# Antibody designs against a Phycicoccus cupin

The target is Cupin from Phycicoccus sp. Soil803: MHRDLEVGEPVALTPLPVSTVQQGSPEAGSRKLAALGVAEVGLWEMTPGAATDVEVDEVFVVLRGDATVAFDDGESIELGPGSVVRLRAGDRTVWTVRETLRKIYIS

The starting antibody Fv, numbered sequentially along each chain: VH: QVQLVQSGAEVAKPGTSVKLSCKASGYDSVTYYAQWVKQRPGQGLEWIGTINEVFGTTGYAQKFQGKATLTADKSSKTVYMHLSSLASEDSAVYYCARLIITDRSKQEYWGQGTSVTVSS VL: DIVMTQSHLSMSTSLGDPVSITCKASQDVSNRLAWYQQKPGQSPRRLIYSASKRDIGVPDRFTGSGAGTDFTFTISSVQAEDLAVYYCQQFTGRRSTFGGGTKLEIK

This is the structural model for those sequences.
Amino acid sequence: MHRDLEVGEPVALTPLPVSTVQQGSPEAGSRKLAALGVAEVGLWEMTPGAATDVEVDEVFVVLRGDATVAFDDGESIELGPGSVVRLRAGDRTVWTVRETLRKIYIS
Amino acid sequence: QVQLVQSGAEVAKPGTSVKLSCKASGYDSVTYYAQWVKQRPGQGLEWIGTINEVFGTTGYAQKFQGKATLTADKSSKTVYMHLSSLASEDSAVYYCARLIITDRSKQEYWGQGTSVTVSS
Amino acid sequence: DIVMTQSHLSMSTSLGDPVSITCKASQDVSNRLAWYQQKPGQSPRRLIYSASKRDIGVPDRFTGSGAGTDFTFTISSVQAEDLAVYYCQQFTGRRSTFGGGTKLEIK
């Protein structure tokens, strides 16, 4: 087990399911970094494009990129380095990525 | 550049219906959310309802339940409002506002408004 | 539906002076509050969202504050082009409400 969790290493990316894609040809992927009690700490990355998702309970911190996350109820959040956001299980979201987004998640 | 264009002015008889449109045009953009707002001459803004264009979820002010119906056509980036059983109090300007995301920013855009006149 | 009350129908001020417009919600709306400007003969324009965040291109002289039920919109130094009616709007859940509006007149 490494104390330095190596957030700089690439995340393997695959095309997002066509049924979720709203614009472009975004790819996404994740990599587990560590367990913290019952929570998982990991990396998630998405390339430019737009896609829907259904969320789980999560807090994330954005490391790099430029994006908007929009919620079913009309709220939206602009994301950039240093953004800290809480997601709740069952939230329906649209992620619109302008510059490849990389975030640390705790879930 | 993104533009919202609402359909033209309507003159209608009492008891009929109208369908207003609001089209987003411009570069590749993602449209999420639209709201419709009523304004009678010399009066304030009155919220009618909203539609989430991605998920189809709608919400309406209690006053407009059964009066207004919102739909969206994602392929044409157009949202619609159907007003039924028109009466004189429905004479107003109707605004469409949409949350639109481009390659540069997120912004709320407003259409120019559509005048509806209900007369005998 | 949640009632949004703007206690002043109109306010008069001088160029360069500060002005504050208030809005009170009948129920807790958290920070889900926006401020709109409507100049004579024009469509409304959103200036503030999430109670305190300026929309893109909105000058720094426009600020918003408050949470819960009591909200304030402030113009720090009134300009001639600020002649307009100002509306608050709450947007909690799937229903929204505008306040009655406050007309700003410039002496």

All structures and binding effects described here are computed predictions, not laboratory measurements.

## Heavy Asp103 to Ser and Ser105 to Asp

Both CDR-H3 residues only graze target Arg98. Changing them together is predicted to be neutral, so the starting design remains the running best. The replacements stay just as peripheral, and heavy Asn52 loses its hydrogen bond to the target Asp72 side chain without evident cost.

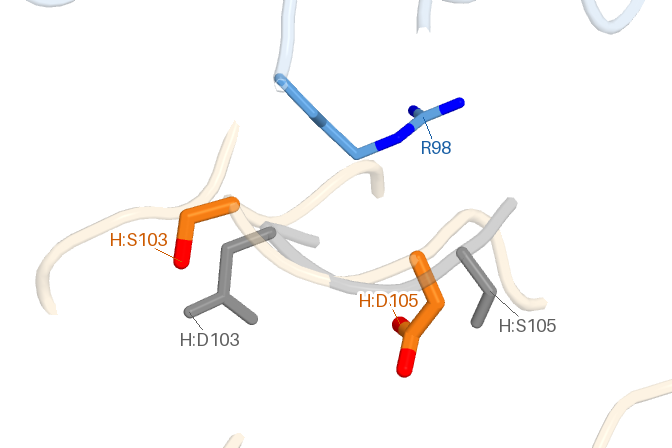
Heavy Asp103 to Ser and Ser105 to Asp near target Arg98, with old side chains gray, new ones orange and the target blue. Here and below, any dashes link polar atoms that lie close in one sampled model; only those that persist from model to model count as bonds in the text.

## Heavy Phe55 to Trp and Ile101 to Tyr

Phe55 in CDR-H2 rests against target Thr52, Asp72, Arg92, Thr93 and Val94, while Ile101 in CDR-H3 covers target Thr68 and Thr96. The design scores level with the running best. Trp reaches target Asp53 and hydrogen-bonds to the Thr93 backbone but leaves Val94, and Tyr gives up Thr96. Gains and losses may cancel.

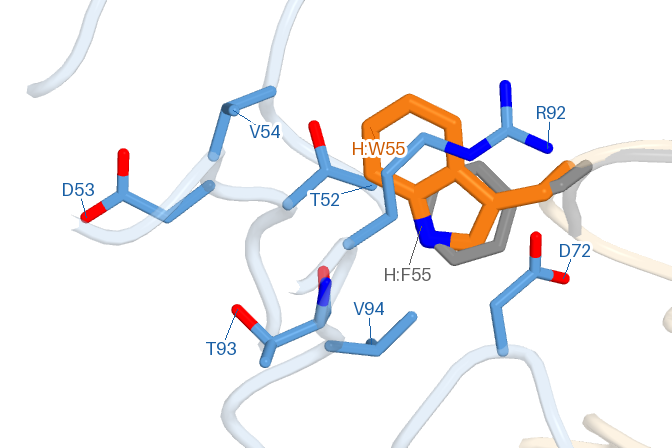
Heavy Phe55 to Trp among target Thr52, Asp53, Asp72 and Arg92 to Val94.

## Heavy Asp28 to Asn

Asp28 in CDR-H1 brushes target Gln23. Predicted binding is essentially unchanged with Asn. A backbone hydrogen bond to Gln23 appears, as does a salt bridge from light Arg94 to target Asp72, but neither brings a net gain.

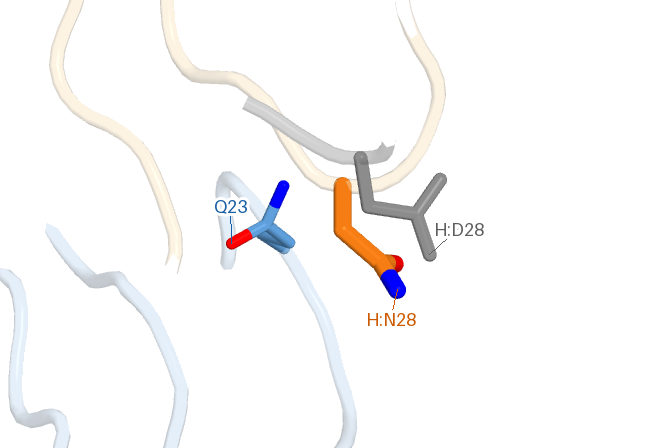
Heavy Asp28 to Asn beside target Gln23.

## Heavy Thr57 to Asp and Ser105 to Thr

Thr57 in CDR-H2 lies against target Asp72 and hydrogen-bonds to both it and Arg92; Ser105 skims target Arg98. This pair is computed to be strongly unfavorable. No reliable pose emerges. A carboxylate beside Asp72 would plausibly be repelled, though neither change is tested alone.

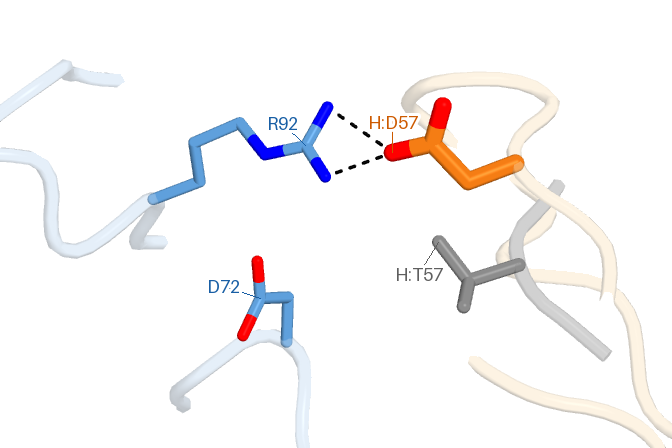
Heavy Thr57 to Asp near target Asp72 and Arg92.

## Heavy Tyr33 to Glu and Ser105 to Thr

The ring of Tyr33 in CDR-H1 sits on target Asp73 and Gly74, and Ser105 is at the rim by target Arg98. Predicted affinity decreases sharply, and the model cannot place the antibody with confidence. Trading a ring for an acid beside Asp73 looks costly, but Thr105, shared with the previous design, could also be responsible.

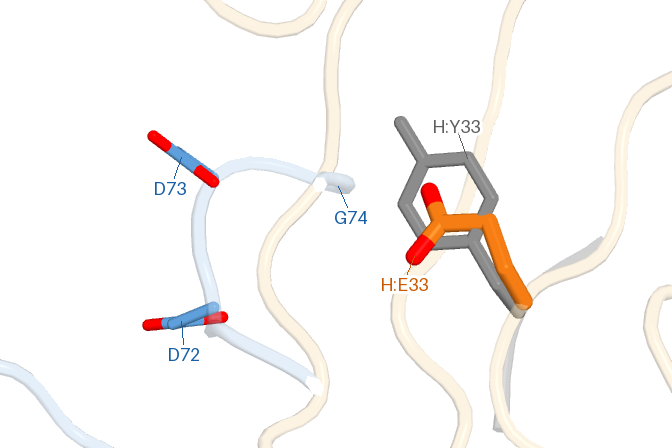
Heavy Tyr33 to Glu by target Asp72, Asp73 and Gly74.

## Heavy Tyr32 to His

Tyr32 in CDR-H1 contacts target Ala70 and Val94 and hydrogen-bonds to Thr96. The change is predicted to be neutral. Of those partners, His keeps only Ala70. Heavy Val30 also leaves target Gln23, and light Arg32 loses its salt bridge to target Glu75. A new bridge from light Arg94 to target Asp72 may compensate.

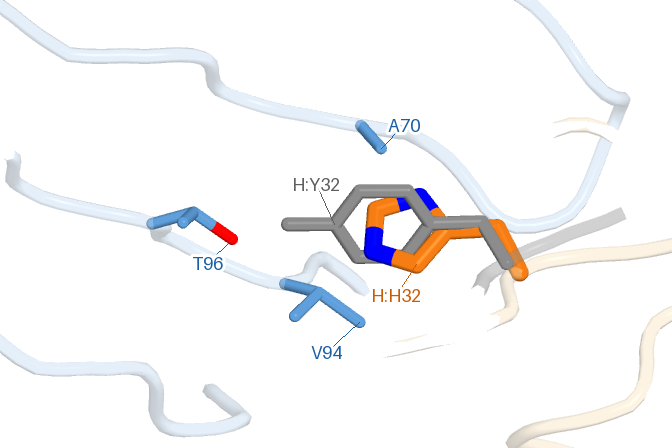
Heavy Tyr32 to His with target Ala70, Val94 and Thr96.

## Heavy Ser105 to Asn

Ser105 has only its glancing contact with target Arg98. With Asn, predicted affinity holds steady. The position stays marginal, which probably explains the tolerance. Elsewhere, heavy Tyr32 gains a hydrogen bond to the target Phe71 backbone, and light Arg32 drops its bridge to target Glu75.

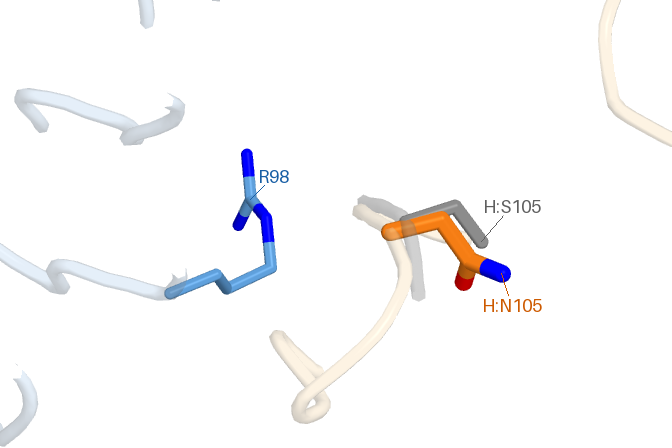
Heavy Ser105 to Asn near target Arg98.

## Heavy Asn52 to Ile and Thr102 to Ile

Asn52 in CDR-H2 hydrogen-bonds to the backbone and side chain of target Asp72, whereas Thr102 in CDR-H3 hardly reaches target Arg98. The design scores below the running best, with an uncertain pose. The Ile side chain cannot supply Asn52's hydrogen bonds, a likely cause, although the two changes are not separated.

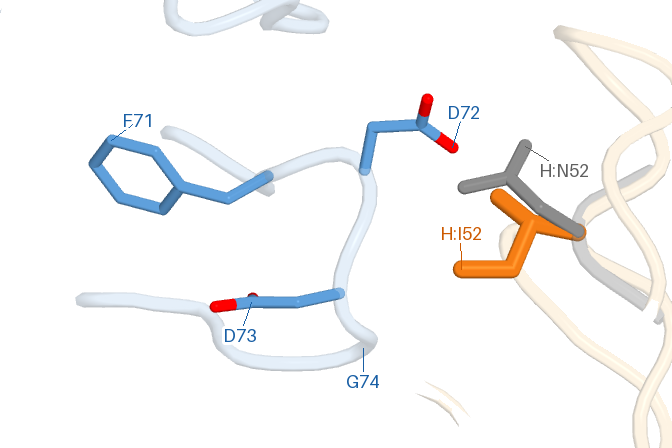
Heavy Asn52 to Ile against target Phe71 to Gly74.

## Heavy Val30 to Ile

Val30 in CDR-H1 leans on target Gln23. Predicted binding stays about the same. Ile extends the contact to target Gln22, but a little more hydrocarbon against this polar loop apparently adds little.

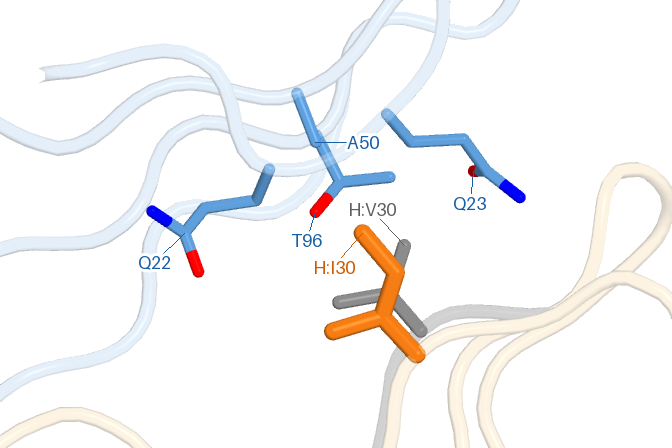
Heavy Val30 to Ile with target Gln22, Gln23, Ala50 and Thr96.

## Heavy Tyr32 to Phe and light Arg32 to Leu

Heavy Tyr32 touches target Ala70 and Val94 and bonds to Thr96; light Arg32 in CDR-L1 forms salt bridges with target Asp73 and Glu75. The combination is predicted to be highly deleterious and yields no trustworthy pose. Since heavy His32 does without the Thr96 bond, I suspect the lost positive charge more than the lost hydroxyl.

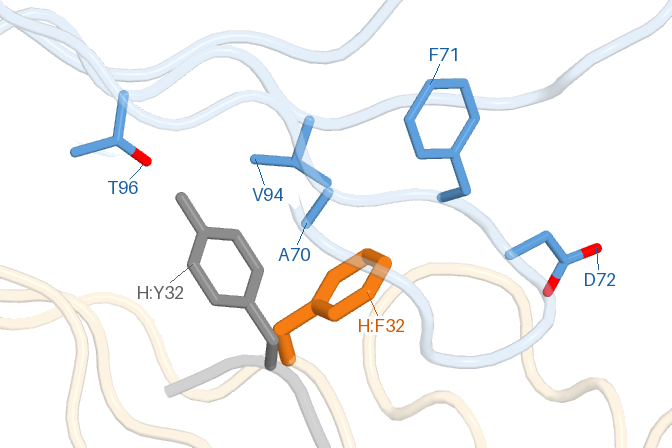
Heavy Tyr32 to Phe near target Ala70, Phe71, Asp72, Val94 and Thr96.

## Heavy Asn52 to His

Here Asn52, with its hydrogen bonds to target Asp72, changes alone. Predicted binding is much weaker, and the pose is unresolved. His can also form hydrogen bonds, so polarity seems insufficient: the size and geometry of the amide probably matter.

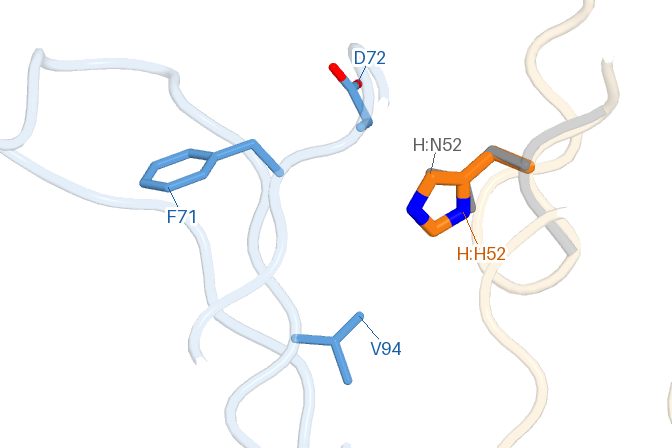
Heavy Asn52 to His near target Phe71, Asp72 and Val94.

## Heavy Val54 to Pro and light Phe91 to Leu

Heavy Val54 in CDR-H2 meets target Val94, and light Phe91 in CDR-L3 just reaches target Asp73 and Gly74. The result scores far below the running best. With no dependable pose, the cause is open: Pro may distort CDR-H2, or Leu may weaken support for the neighboring loops.

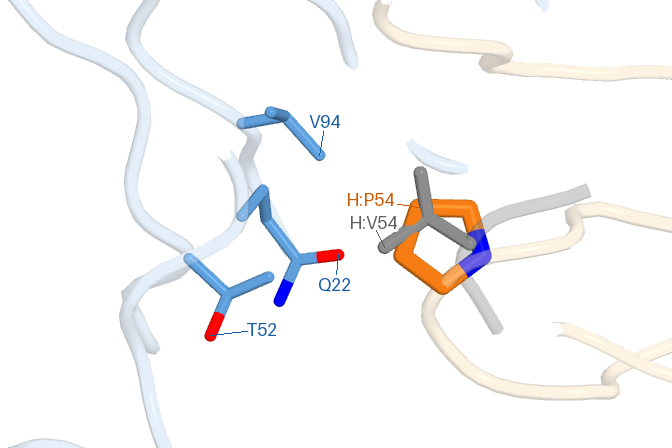
Heavy Val54 to Pro near target Gln22, Thr52 and Val94.

## Heavy Asp28 to Ser and Tyr33 to Asp

Asp28 lies at the edge by target Gln23, while Tyr33 covers target Asp73 and Gly74. Predicted affinity decreases, and the docking is uncertain. Position 28 has already tolerated Asn, so the likelier cause is again an acid replacing the ring beside an acidic loop.

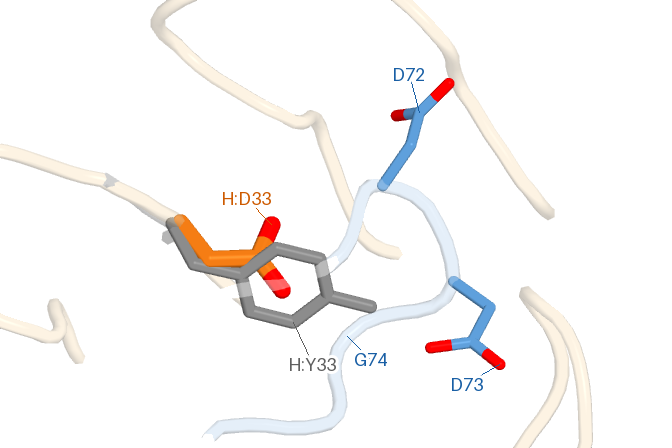
Heavy Tyr33 to Asp by target Asp72, Asp73 and Gly74.

## Heavy Val30 to Leu and light Arg94 to Gln

Heavy Val30 contacts target Gln23; light Arg94 in CDR-L3 has no consistent partner in the running best. Together the changes are computed to be favorable, and this design becomes the running best. Leu lightly touches target Gln22, Gln23, Ala50, Val94 and Thr96, while Gln settles against target Asp73. Either the wider reach or the steadier contact could account for the gain.

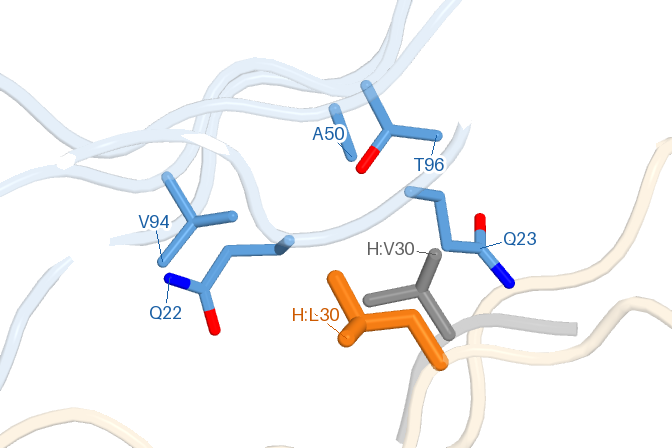
Heavy Val30 to Leu among target Gln22, Gln23, Ala50, Val94 and Thr96.

## Heavy Lys106 to His

In the running best, Lys106 of CDR-H3 rests on target Ser76. Predicted affinity increases with His, and the change is carried forward. His lies against target Ser76 and Glu78 and hydrogen-bonds to Glu78 through both backbone and side-chain interactions. Heavy Ser105 now meets Glu78 too. A compact polar ring seems to fit this strand better than flexible Lys.

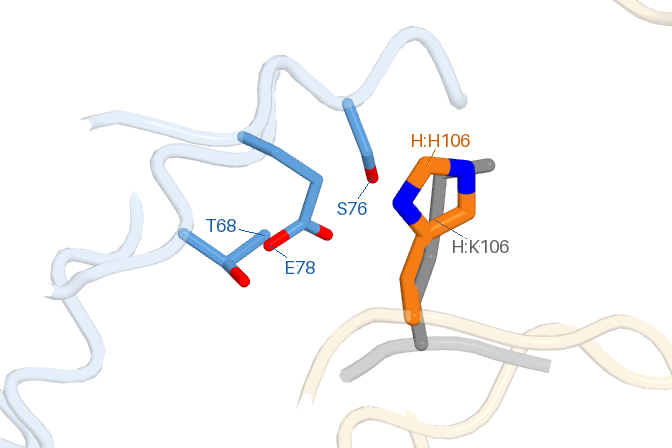
Heavy Lys106 to His with target Thr68, Ser76 and Glu78.

## Heavy Tyr33 to Pro and Asp103 to Ile

Tyr33 now hydrogen-bonds to the target Asp73 backbone as well as covering Asp73 and Gly74; Asp103 grazes target Arg98. Predicted binding is far weaker, with no convincing pose. Pro adds no charge, so losing the aromatic ring may be the common problem at position 33, though every replacement there comes with a second change.

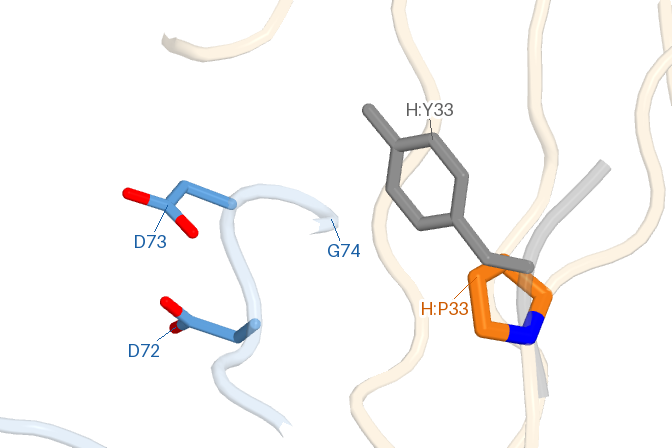
Heavy Tyr33 to Pro by target Asp72, Asp73 and Gly74.

## Light Arg32 to Lys and Arg95 to Gln

Arg32 now forms a salt bridge with target Asp73 and lies against Glu75, while Arg95 in CDR-L3 makes no lasting target contact. The pair is predicted to be beneficial and joins the running best. Lys bridges to Glu75 instead, and Gln remains unengaged. Keeping a positive charge at light 32 suits this acidic patch, but the contacts do not show which change provides the gain.

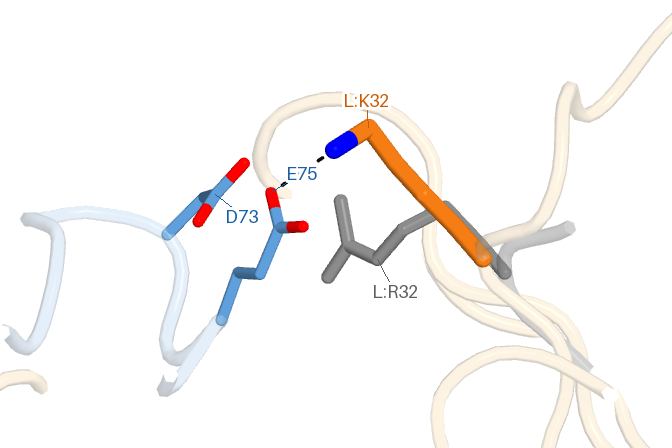
Light Arg32 to Lys with target Asp73 and Glu75.

## Heavy Asn52 to Tyr

Asn52 sits against target Asp72 and hydrogen-bonds to its backbone. Tyr scores far below the running best. It keeps both contacts, and packing appears from heavy Leu30, Tyr32 and His106 to target Gln22, Val94 and Thr68, respectively. However, heavy Ser29, Tyr32 and Tyr33 lose their respective hydrogen bonds to target Gln23, Ser76 and Asp73. The larger ring probably displaces CDR-H1.

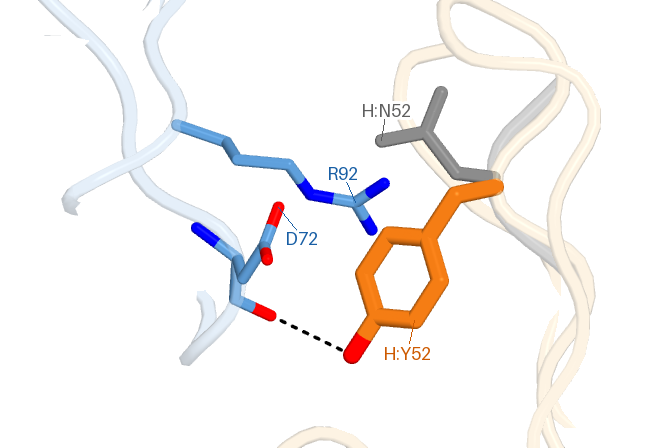
Heavy Asn52 to Tyr near target Asp72 and Arg92, with the old binder laid onto the new pose.

## The best design

The best design carries heavy Val30 to Leu and Lys106 to His, with light Arg32 to Lys, Arg94 to Gln and Arg95 to Gln. Its predicted binding is much stronger than the starting design's, and its interface is modelled with confidence.

Its sequence is: VH: QVQLVQSGAEVAKPGTSVKLSCKASGYDSLTYYAQWVKQRPGQGLEWIGTINEVFGTTGYAQKFQGKATLTADKSSKTVYMHLSSLASEDSAVYYCARLIITDRSHQEYWGQGTSVTVSS VL: DIVMTQSHLSMSTSLGDPVSITCKASQDVSNKLAWYQQKPGQSPRRLIYSASKRDIGVPDRFTGSGAGTDFTFTISSVQAEDLAVYYCQQFTGQQSTFGGGTKLEIK

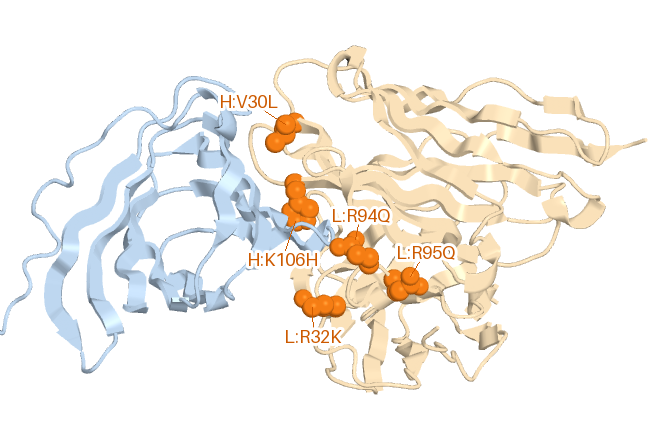
The whole final complex, with the target pale blue, the antibody pale orange and changed side chains as orange spheres.

## What this target wants

The predictions center on the acidic stretch from target Asp72 to Glu78. Around Asp72 they favor small, neutral hydrogen-bonding residues, Asn at heavy 52 and Thr at heavy 57. They favor Tyr at heavy 33 over target Asp73 and Gly74, a positive charge at light 32 toward target Glu75, and His at heavy 106 along target Ser76 and Glu78.

On the neighboring strands, the modelled interface uses an aromatic at heavy 55 over target Thr52, Arg92 and Thr93, and a ring at heavy 32 on target Ala70. Heavy Val54 covers target Val94, and heavy Ile101 covers target Thr68 and Thr96. Heavy Leu30 and light Gln94 and Gln95 are favored, though only tested in pairs, and suggest that unpaired arginines are dispensable even against an acidic patch.

The predictions argue most directly against bulkier residues at heavy 52. Paired changes also caution against acids at heavy 33 or 57, Pro at heavy 33 or 54, and a hydrophobic residue at light 32. Extra contacts alone do not ensure a predicted gain, particularly when they cost hydrogen bonds elsewhere.